Tuning a minibinder against ribosomal protein bS16

The starting design is a helical minibinder of 94 residues that lays its third helix across bS16, a protein of the bacterial small ribosomal subunit. All structures and effects on binding described here are computed, and none has been tested by experiment.

Target: MAVVIRLSRKGQKKRPFYRLVAAEKGSKRDGRFLEILGTYNPMLEEEKENLPKISLKEDRIQYWLGNGALPTKVARSVIFKGSETLKKEITETENARIEKKRAKRKARAAKQKSAA

Starting design: SSEEIGRKLEELVKEKKFREFAKFAINKLEELSKKKDKYGIDMLLIDIGEALDEAKISEIKEIIKLMQEFAKEKGFKKFKIILKKFIILRKNKQ

Co-folded model of the target and the binder:
């Protein structure tokens, strides 16, 4: 069962915002989610309202990422903008996966070369 | 409602109705651009990005091409700048 971290639009028609949510991949996007992980309000004037546009539950995001949840590309961008800590952790995980795939390709190519 | 726009975009991608997706997206972006609704544009770009997350790279390129074609037909010149914002949104740098 795959878990996705995605944005869900909420709020009133004139004052919409987004919730960052953990949800099962393939579930209906407008109904069910597993957990609310944060908010993104692009209309919010941070200095005037003394509130951040992006508010993240970093420990809960870390929990879901550690359990194999994948953010959508847009959700990833929002997380990166809202948390340097999560940006570093996600980037390190992505780089490790890339390096692991490169090592597997190199080992496979070496095996084919020695068998020829 | 705002939730229905995202739902419609996702359905169009899922059903491979890429021309309908591009037409719908451009009409909505042009409407918001004429109203000078900067936040509405940004939020619609988020909805578009979420709808395209499961699409293949080849499908995304086709949709962007169709959006560019429809924008040109309508004389929607500001789409060039909006597309630039969309490309940046899908990267990790803002």
């Amino acid at each position: 069962m795959a878990v996705v971290i995605r944005l869900s639009r909420k709020g009133q028609k004139k004052r919409p915002f987004y919730r960052l949510v953990a949800a099962e991949k393939g579930s209906k996007r407008d109904g069910r989610f597993l957990e609310i992980l944060g908010t993104y309000n692009p209309m919010l004037e941070e200095e005037k309202e003394n509130l951040p546009k992006i508010s993240l539950k970093e420990d809960r995001i870390q929990y879901w990422l550690g359990n194999g949840a994948l953010p959508t590309k847009v959700a990833r961008s929002v997380i990166f903008k809202g948390s340097e800590t999560l940006k570093k952790e996600i980037t390190e995980t992505e780089n490790a996966r890339i390096e692991k795939k490169r090592a597997k390709r190199k080992a496979r190519a070496a095996k084919q070369k020695s068998a020829a | 409602s705002s939730e229905e726009i995202g739902r419609k975009l996702e359905e169009l991608v899922k059903e491979k109705k890429f021309r309908e997706f591009a037409k719908f997206a451009i009409n909505k972006l042009e409407e918001l651009s004429k109203k000078k609704d900067k936040y509405g544009i940004d939020m619609l770009l988020i909805d578009i990005g979420e709808a395209l997350d499961e699409a293949k790279i080849s499908e995304i390129k086709e949709i962007i091409k169709l959006m560019q074609e429809f924008a040109k037909e309508k004389g929607f010149k500001k789409f060039k700048i909006i597309l630039k914002k969309f490309i940046i949104l899908r990267k990790n740098k803002q």

Along binder helix 3, Tyr39, Met43 and Ile46 cover a largely nonpolar target patch that includes Pro16, Tyr18, Tyr40, Pro42 and Val74. Acidic residues follow: Asp47 pairs with target Arg9, Glu50 hydrogen-bonds to target Thr72 and the Leu7 backbone, and Asp53 to the backbone of target Lys73. Near the binder's C-terminus, Leu89 rests on target Val74, and Asn92 on target Arg76 and Phe80. Each trial mutates the parent sequence, meaning the best design so far.

Trial 1 combines R7E and E30K. Compared with the parent sequence, this binder shows a gain in predicted affinity. Neither position had a stable target contact, and Lys30 in helix 2 still has none. Glu7 in helix 1 now lies near target Asp30, a like charge, so the contacts do not explain the gain. Both mutations are carried forward.

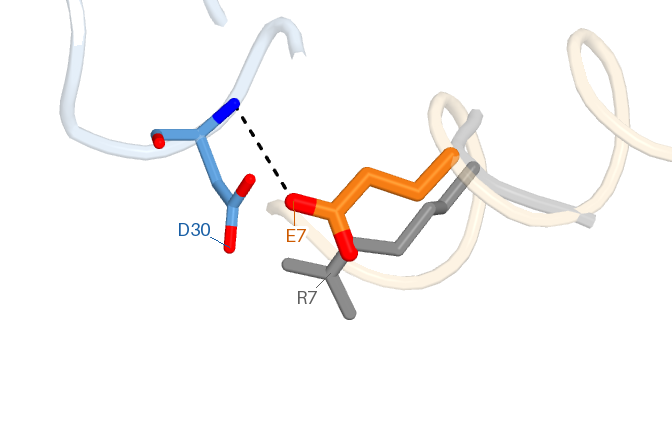
R7E beside target Asp30, with the old side chain in gray, the new in orange and the target in blue. Only one of the repeated predictions is pictured each time, with dashes for its possible hydrogen bonds; the text goes by what most predictions agree on, which may be fewer bonds.

Trial 2 makes K93N, for which we'd expect binding on par with the parent sequence's. Lys93, in the binder's tail, has no lasting contact, and asparagine only grazes target Arg76. The mutation is dropped.

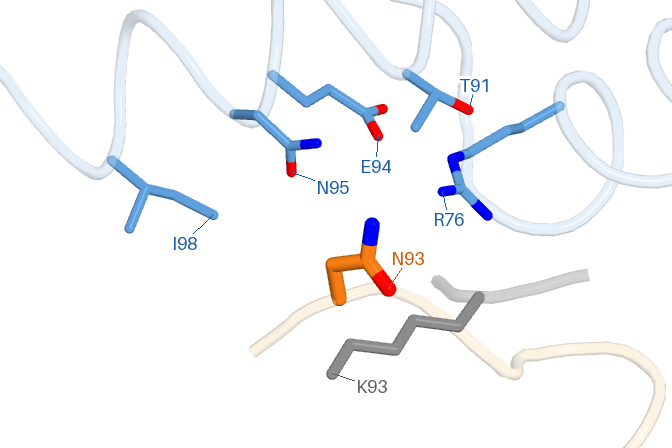
K93N with target Arg76, Thr91, Glu94, Asn95 and Ile98, the old binder superimposed on the new pose.

Trial 3 makes E10D, and predicted binding improves greatly. In helix 1, Glu10 lay against target Arg29 and formed a salt bridge with it. Aspartate keeps the bridge with one methylene fewer, and the backbone of binder Asp47 gains a hydrogen bond to the same arginine. The shorter acid may hold Arg29 where both helices can engage it. Asp10 joins the parent sequence.

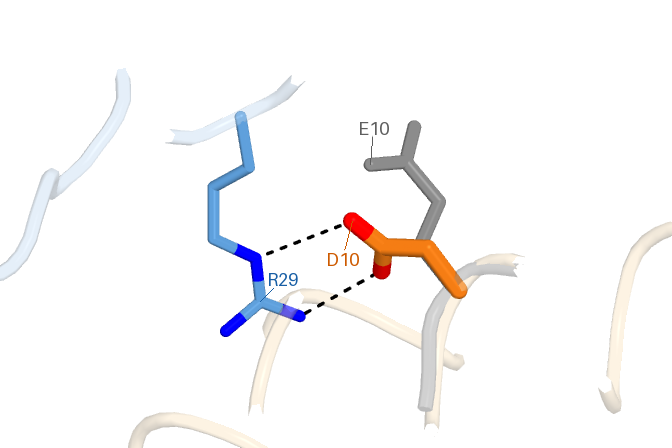
E10D with target Arg29.

Trial 4 pairs E7K with D53Y, and this binder shows a large loss of predicted affinity. Glu7, which by now leans on target Lys28, gives way to a lysine with no stable partner. Tyr53 keeps contact with target Thr72 and reaches Val4, but loses aspartate's hydrogen bond to the Lys73 backbone. Binder Met43 also leaves target Phe17. The missing bond or the positive charge near a basic loop could be responsible. Neither mutation is kept.

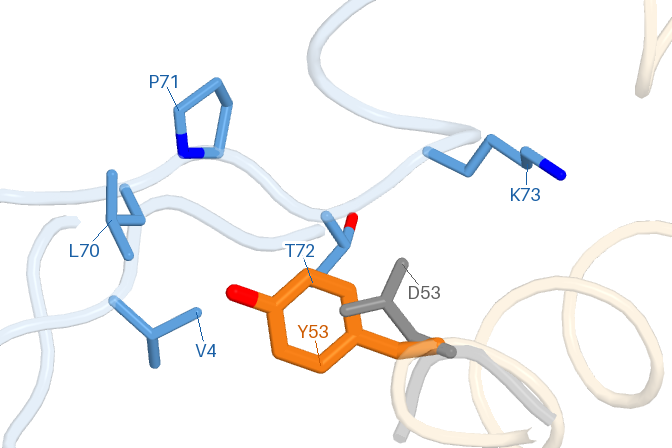
D53Y with target Val4, Leu70, Pro71, Thr72 and Lys73.

Trial 5 combines D42E and F86L, and we'd expect stronger binding than the parent sequence's. Asp42 in helix 3 had no lasting contact, whereas the longer glutamate hydrogen-bonds to target Tyr40 and lies against Pro42. Position 86 in helix 5 stays off the interface. Nearby, binder Arg90 now rests on target Lys73 without their charges crowding, and the Asn92 backbone bonds to target Arg76. Glutamate's reach is a plausible cause, although F86L may contribute. Both are carried forward.

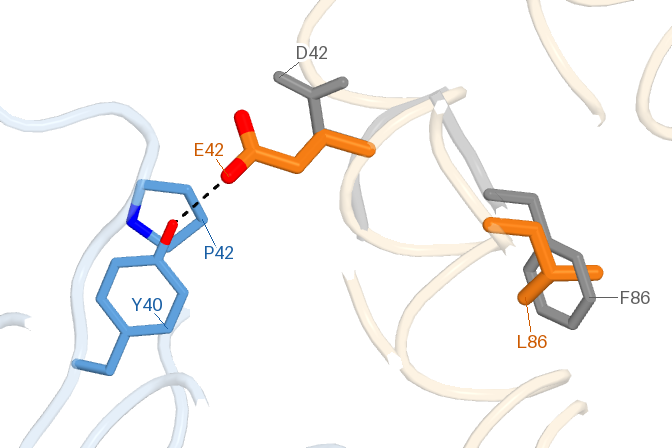
D42E and F86L with target Tyr40 and Pro42.

Trial 6 makes K91E and K93N, and modeled binding holds. Tail position 91 stays clear of the target. Asn93 gains a hydrogen bond to target Arg76 and the Leu89 backbone one to target Ser77, but binder Asn92 lets go of Arg76. The exchange seems roughly even, and the parent sequence stands.

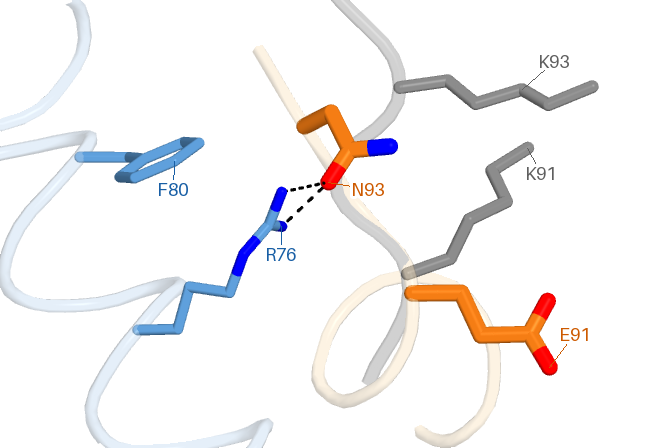
K91E and K93N with target Arg76 and Phe80.

Trial 7 makes F21Y, which lowers predicted affinity relative to the parent sequence. Neither ring at this helix 2 position engages the target. Binder Glu54 gains a salt bridge to target Lys25, while Asn92 no longer rests on target Arg76. The added hydroxyl might disturb the binder's own packing, but the contacts give no clear explanation. Phe21 stays.

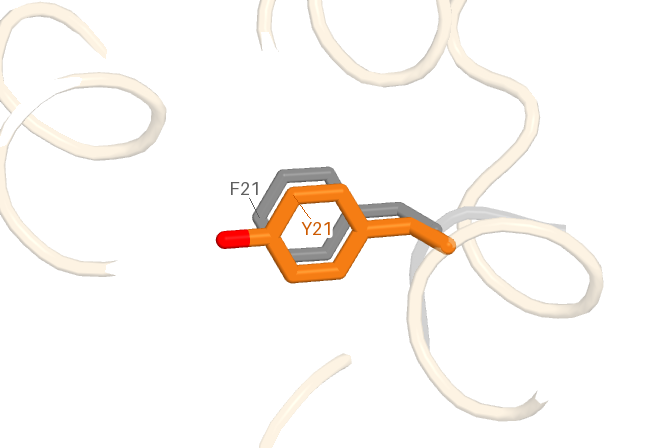
F21Y, with no target residue near enough to draw.

Trial 8 makes L89N, for which we'd expect weaker binding. Leucine in helix 5 sits against target Val74, and asparagine loses that contact, probably because a small polar amide is a poor partner for valine. Binder Arg90 also trades its packing on target Lys73 for a close approach of like charges. A salt bridge from binder Glu54 to target Lys25 apparently does not compensate, and Leu89 stays.

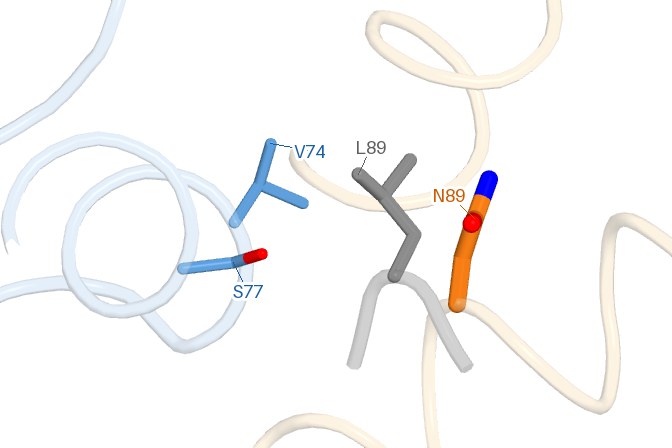
L89N with target Val74 and Ser77.

Trial 9 combines E42F and E50R, and predicted binding worsens sharply. The variant cannot be placed reliably on the target, so its contacts are unknown. It gives up the carboxylates that bonded to target Tyr40, Thr72 and the Leu7 backbone, and neither replacement side chain is suited to accepting such hydrogen bonds. Both mutations are discarded.

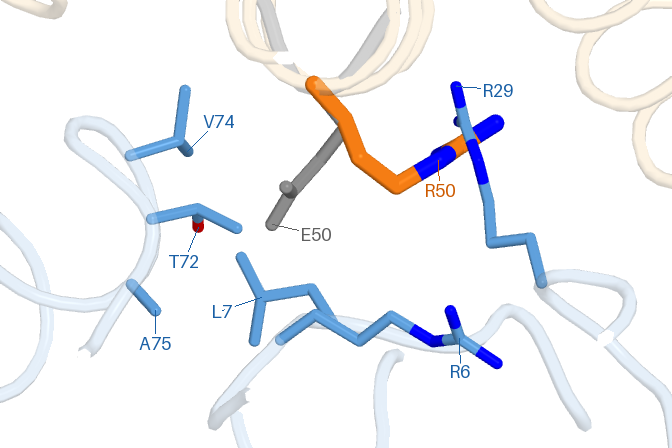
E50R with target Arg6, Leu7, Arg29, Thr72, Val74 and Ala75, the variant superimposed on the earlier design's pose.

Trial 10 makes E3T, and the binder shows essentially no change in predicted affinity. Glu3, early in helix 1, only brushes target Arg9, Gly11 and Asp30, and threonine likewise skims Arg9 and Asp30. Such light contacts seem to matter little. The parent sequence is unchanged.

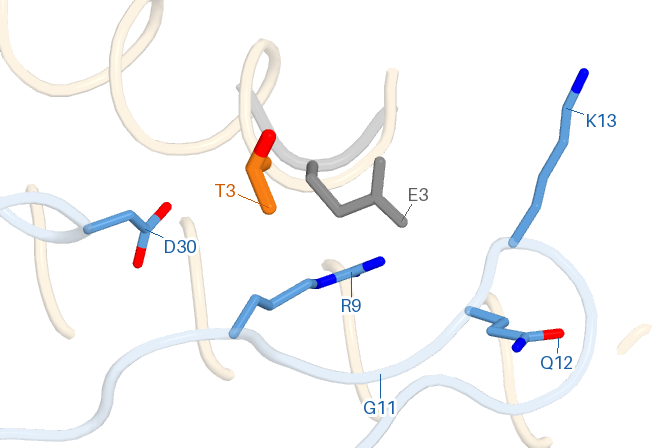
E3T with target Arg9, Gly11, Gln12, Lys13 and Asp30.

Trial 11 makes F18Y, and we'd expect binding to match the parent sequence's. Binder position 18 in helix 2 has no persistent target contact with either ring. A hydroxyl thus seems tolerated here, unlike at position 21, but it is not adopted.

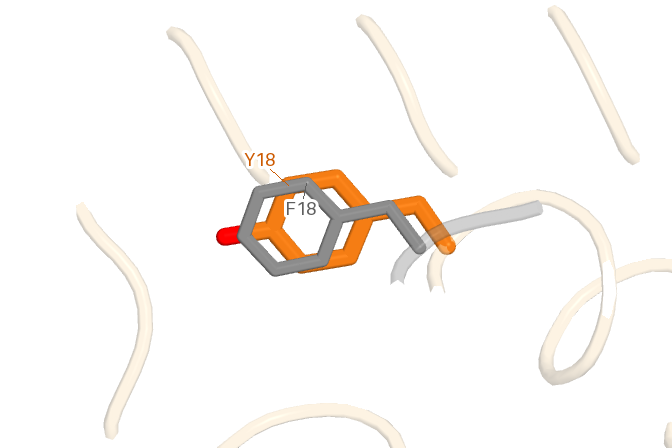
F18Y, with no target residue within drawing range.

Trial 12 makes E42A, and computed binding worsens greatly. Alanine loses both the hydrogen bond to target Tyr40 and the contact with Pro42, and binder Glu7 also slips off target Lys28. This mutation isolates position 42. Since aspartate made neither contact, the site appears to need both a hydrogen-bond acceptor and enough length to deliver it. Glu42 stays.

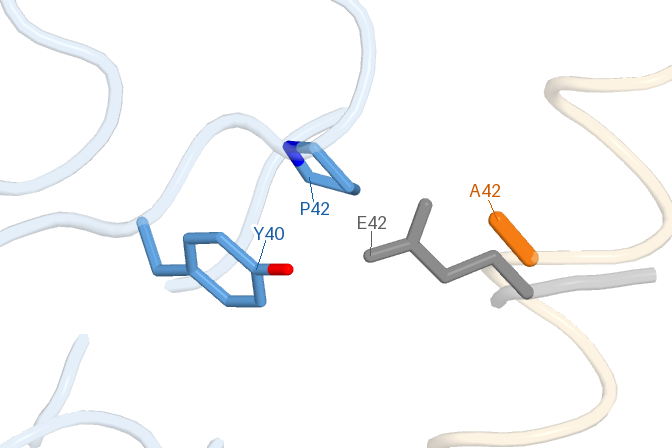
E42A with target Tyr40 and Pro42.

Trial 13 pairs I48L with K93N, leaving predicted affinity about level with the parent sequence's. Although position 48 belongs to helix 3, neither isomer engages the target. Asn93 makes only glancing contact with target Arg76, Phe80 and Lys87. Neither mutation is kept.

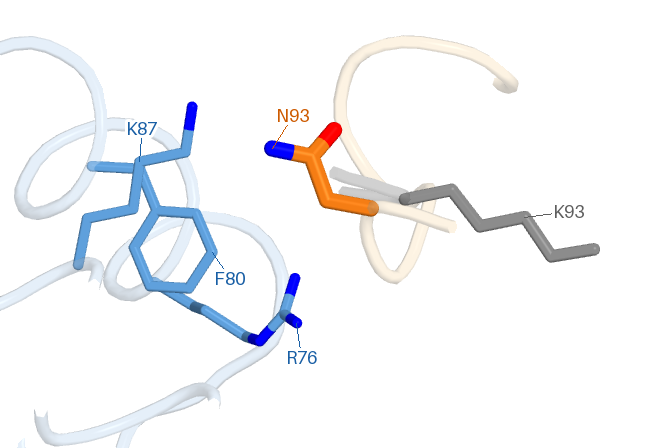
K93N with target Arg76, Phe80 and Lys87.

Trial 14 combines I57P and K91E, and we'd expect comparable binding. Position 57 in helix 4 and position 91 in the tail lack stable target contacts before and after. Binder Arg90 brings its charge near target Lys73, and Asn92 stops resting on target Arg76, at no evident cost. The parent sequence stands.

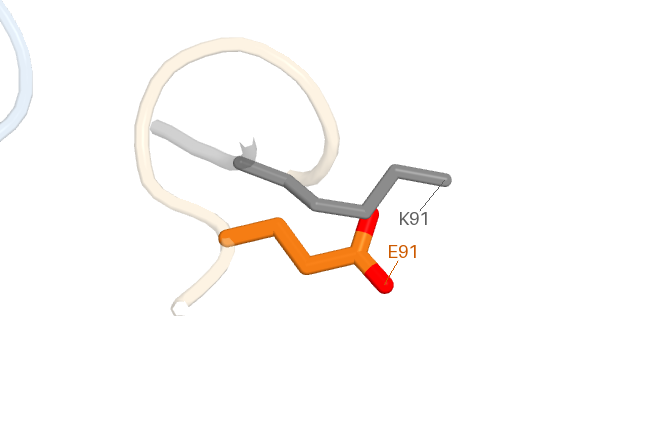
K91E, with no target residue close enough to show.

Trial 15 makes E42F and E50A, and predicted binding falls steeply. No trustworthy placement emerges for this variant. Alanine adds neither bulk nor positive charge, so the simplest reading of this and trial 9 is that the glutamates' hydrogen bonds are missed. Both trials include E42F, however, so the share due to position 50 is unknown. Both glutamates stay.

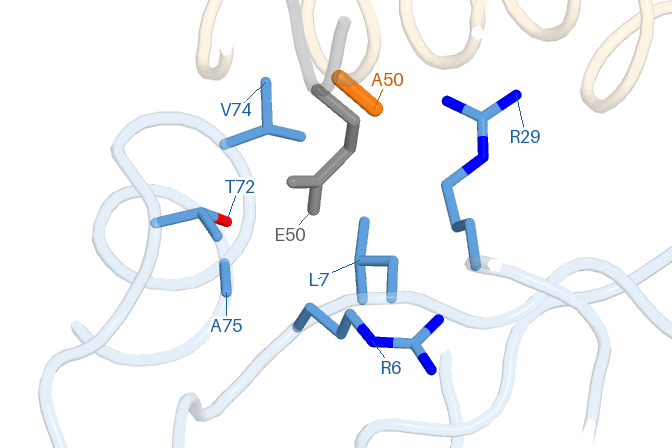
E50A with target Arg6, Leu7, Arg29, Thr72, Val74 and Ala75.

Trial 16 pairs I46V with D53N, and this binder shows a loss of predicted affinity. Val46 still meets target Tyr18 and Val74, but exchanges Tyr40 for Leu7. Asn53 preserves the contact with target Thr72 and the bond to the Lys73 backbone, while binder Arg90 moves its charge near Lys73. Reduced nonpolar bulk or the loss of an acid beside that lysine could explain the result. Neither mutation is kept.

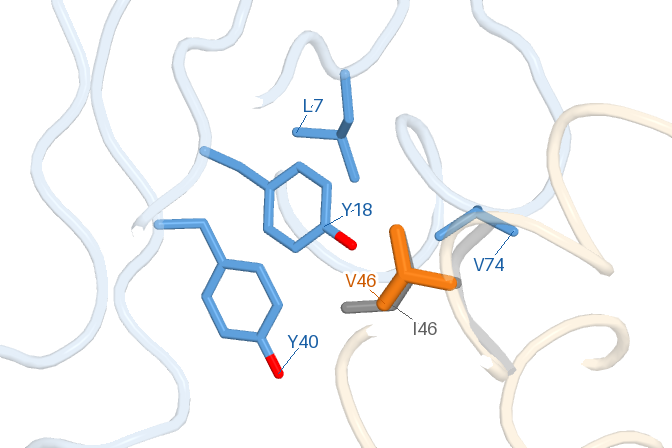
I46V with target Leu7, Tyr18, Tyr40 and Val74.

The best design overall carries R7E, E10D, E30K, D42E and F86L. Its interface is modeled with confidence, and it is predicted to bind far better than the starting design.

Final design: SSEEIGEKLDELVKEKKFREFAKFAINKLKELSKKKDKYGIEMLLIDIGEALDEAKISEIKEIIKLMQEFAKEKGFKKFKIILKKLIILRKNKQ

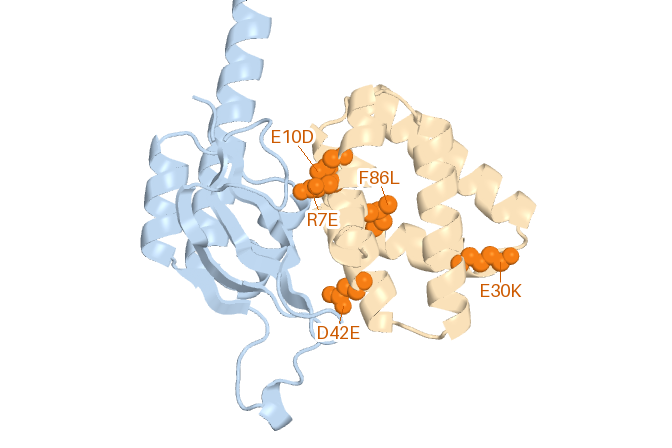
The whole final complex, with the target in pale blue, the binder in pale orange and side chains that differ from the start as orange spheres.

The predictions favor a binder whose helix 3 offers nonpolar side chains among well-placed acids. Tyr39, Met43 and Ile46 cover the target's aromatic and proline-rich patch, supported from helix 5 by Leu89 on target Val74. Asp47 pairs with target Arg9 and Arg29, while Glu50 and Asp53 bond to the target's backbone. Length appears to matter as well as charge: the shorter aspartate is favored at position 10, facing target Arg29, and the longer glutamate at position 42, facing target Tyr40.

The predictions disfavor stripping acids from helix 3, especially Glu42, replacing Leu89 with a small polar residue, and adding a hydroxyl to Phe21. A basic residue at binder position 7 and a smaller one at 46 are also suspect, though both were assessed only alongside other mutations. The substitutions tried at binder positions 3, 18, 48, 57, 91 and 93 make little predicted difference.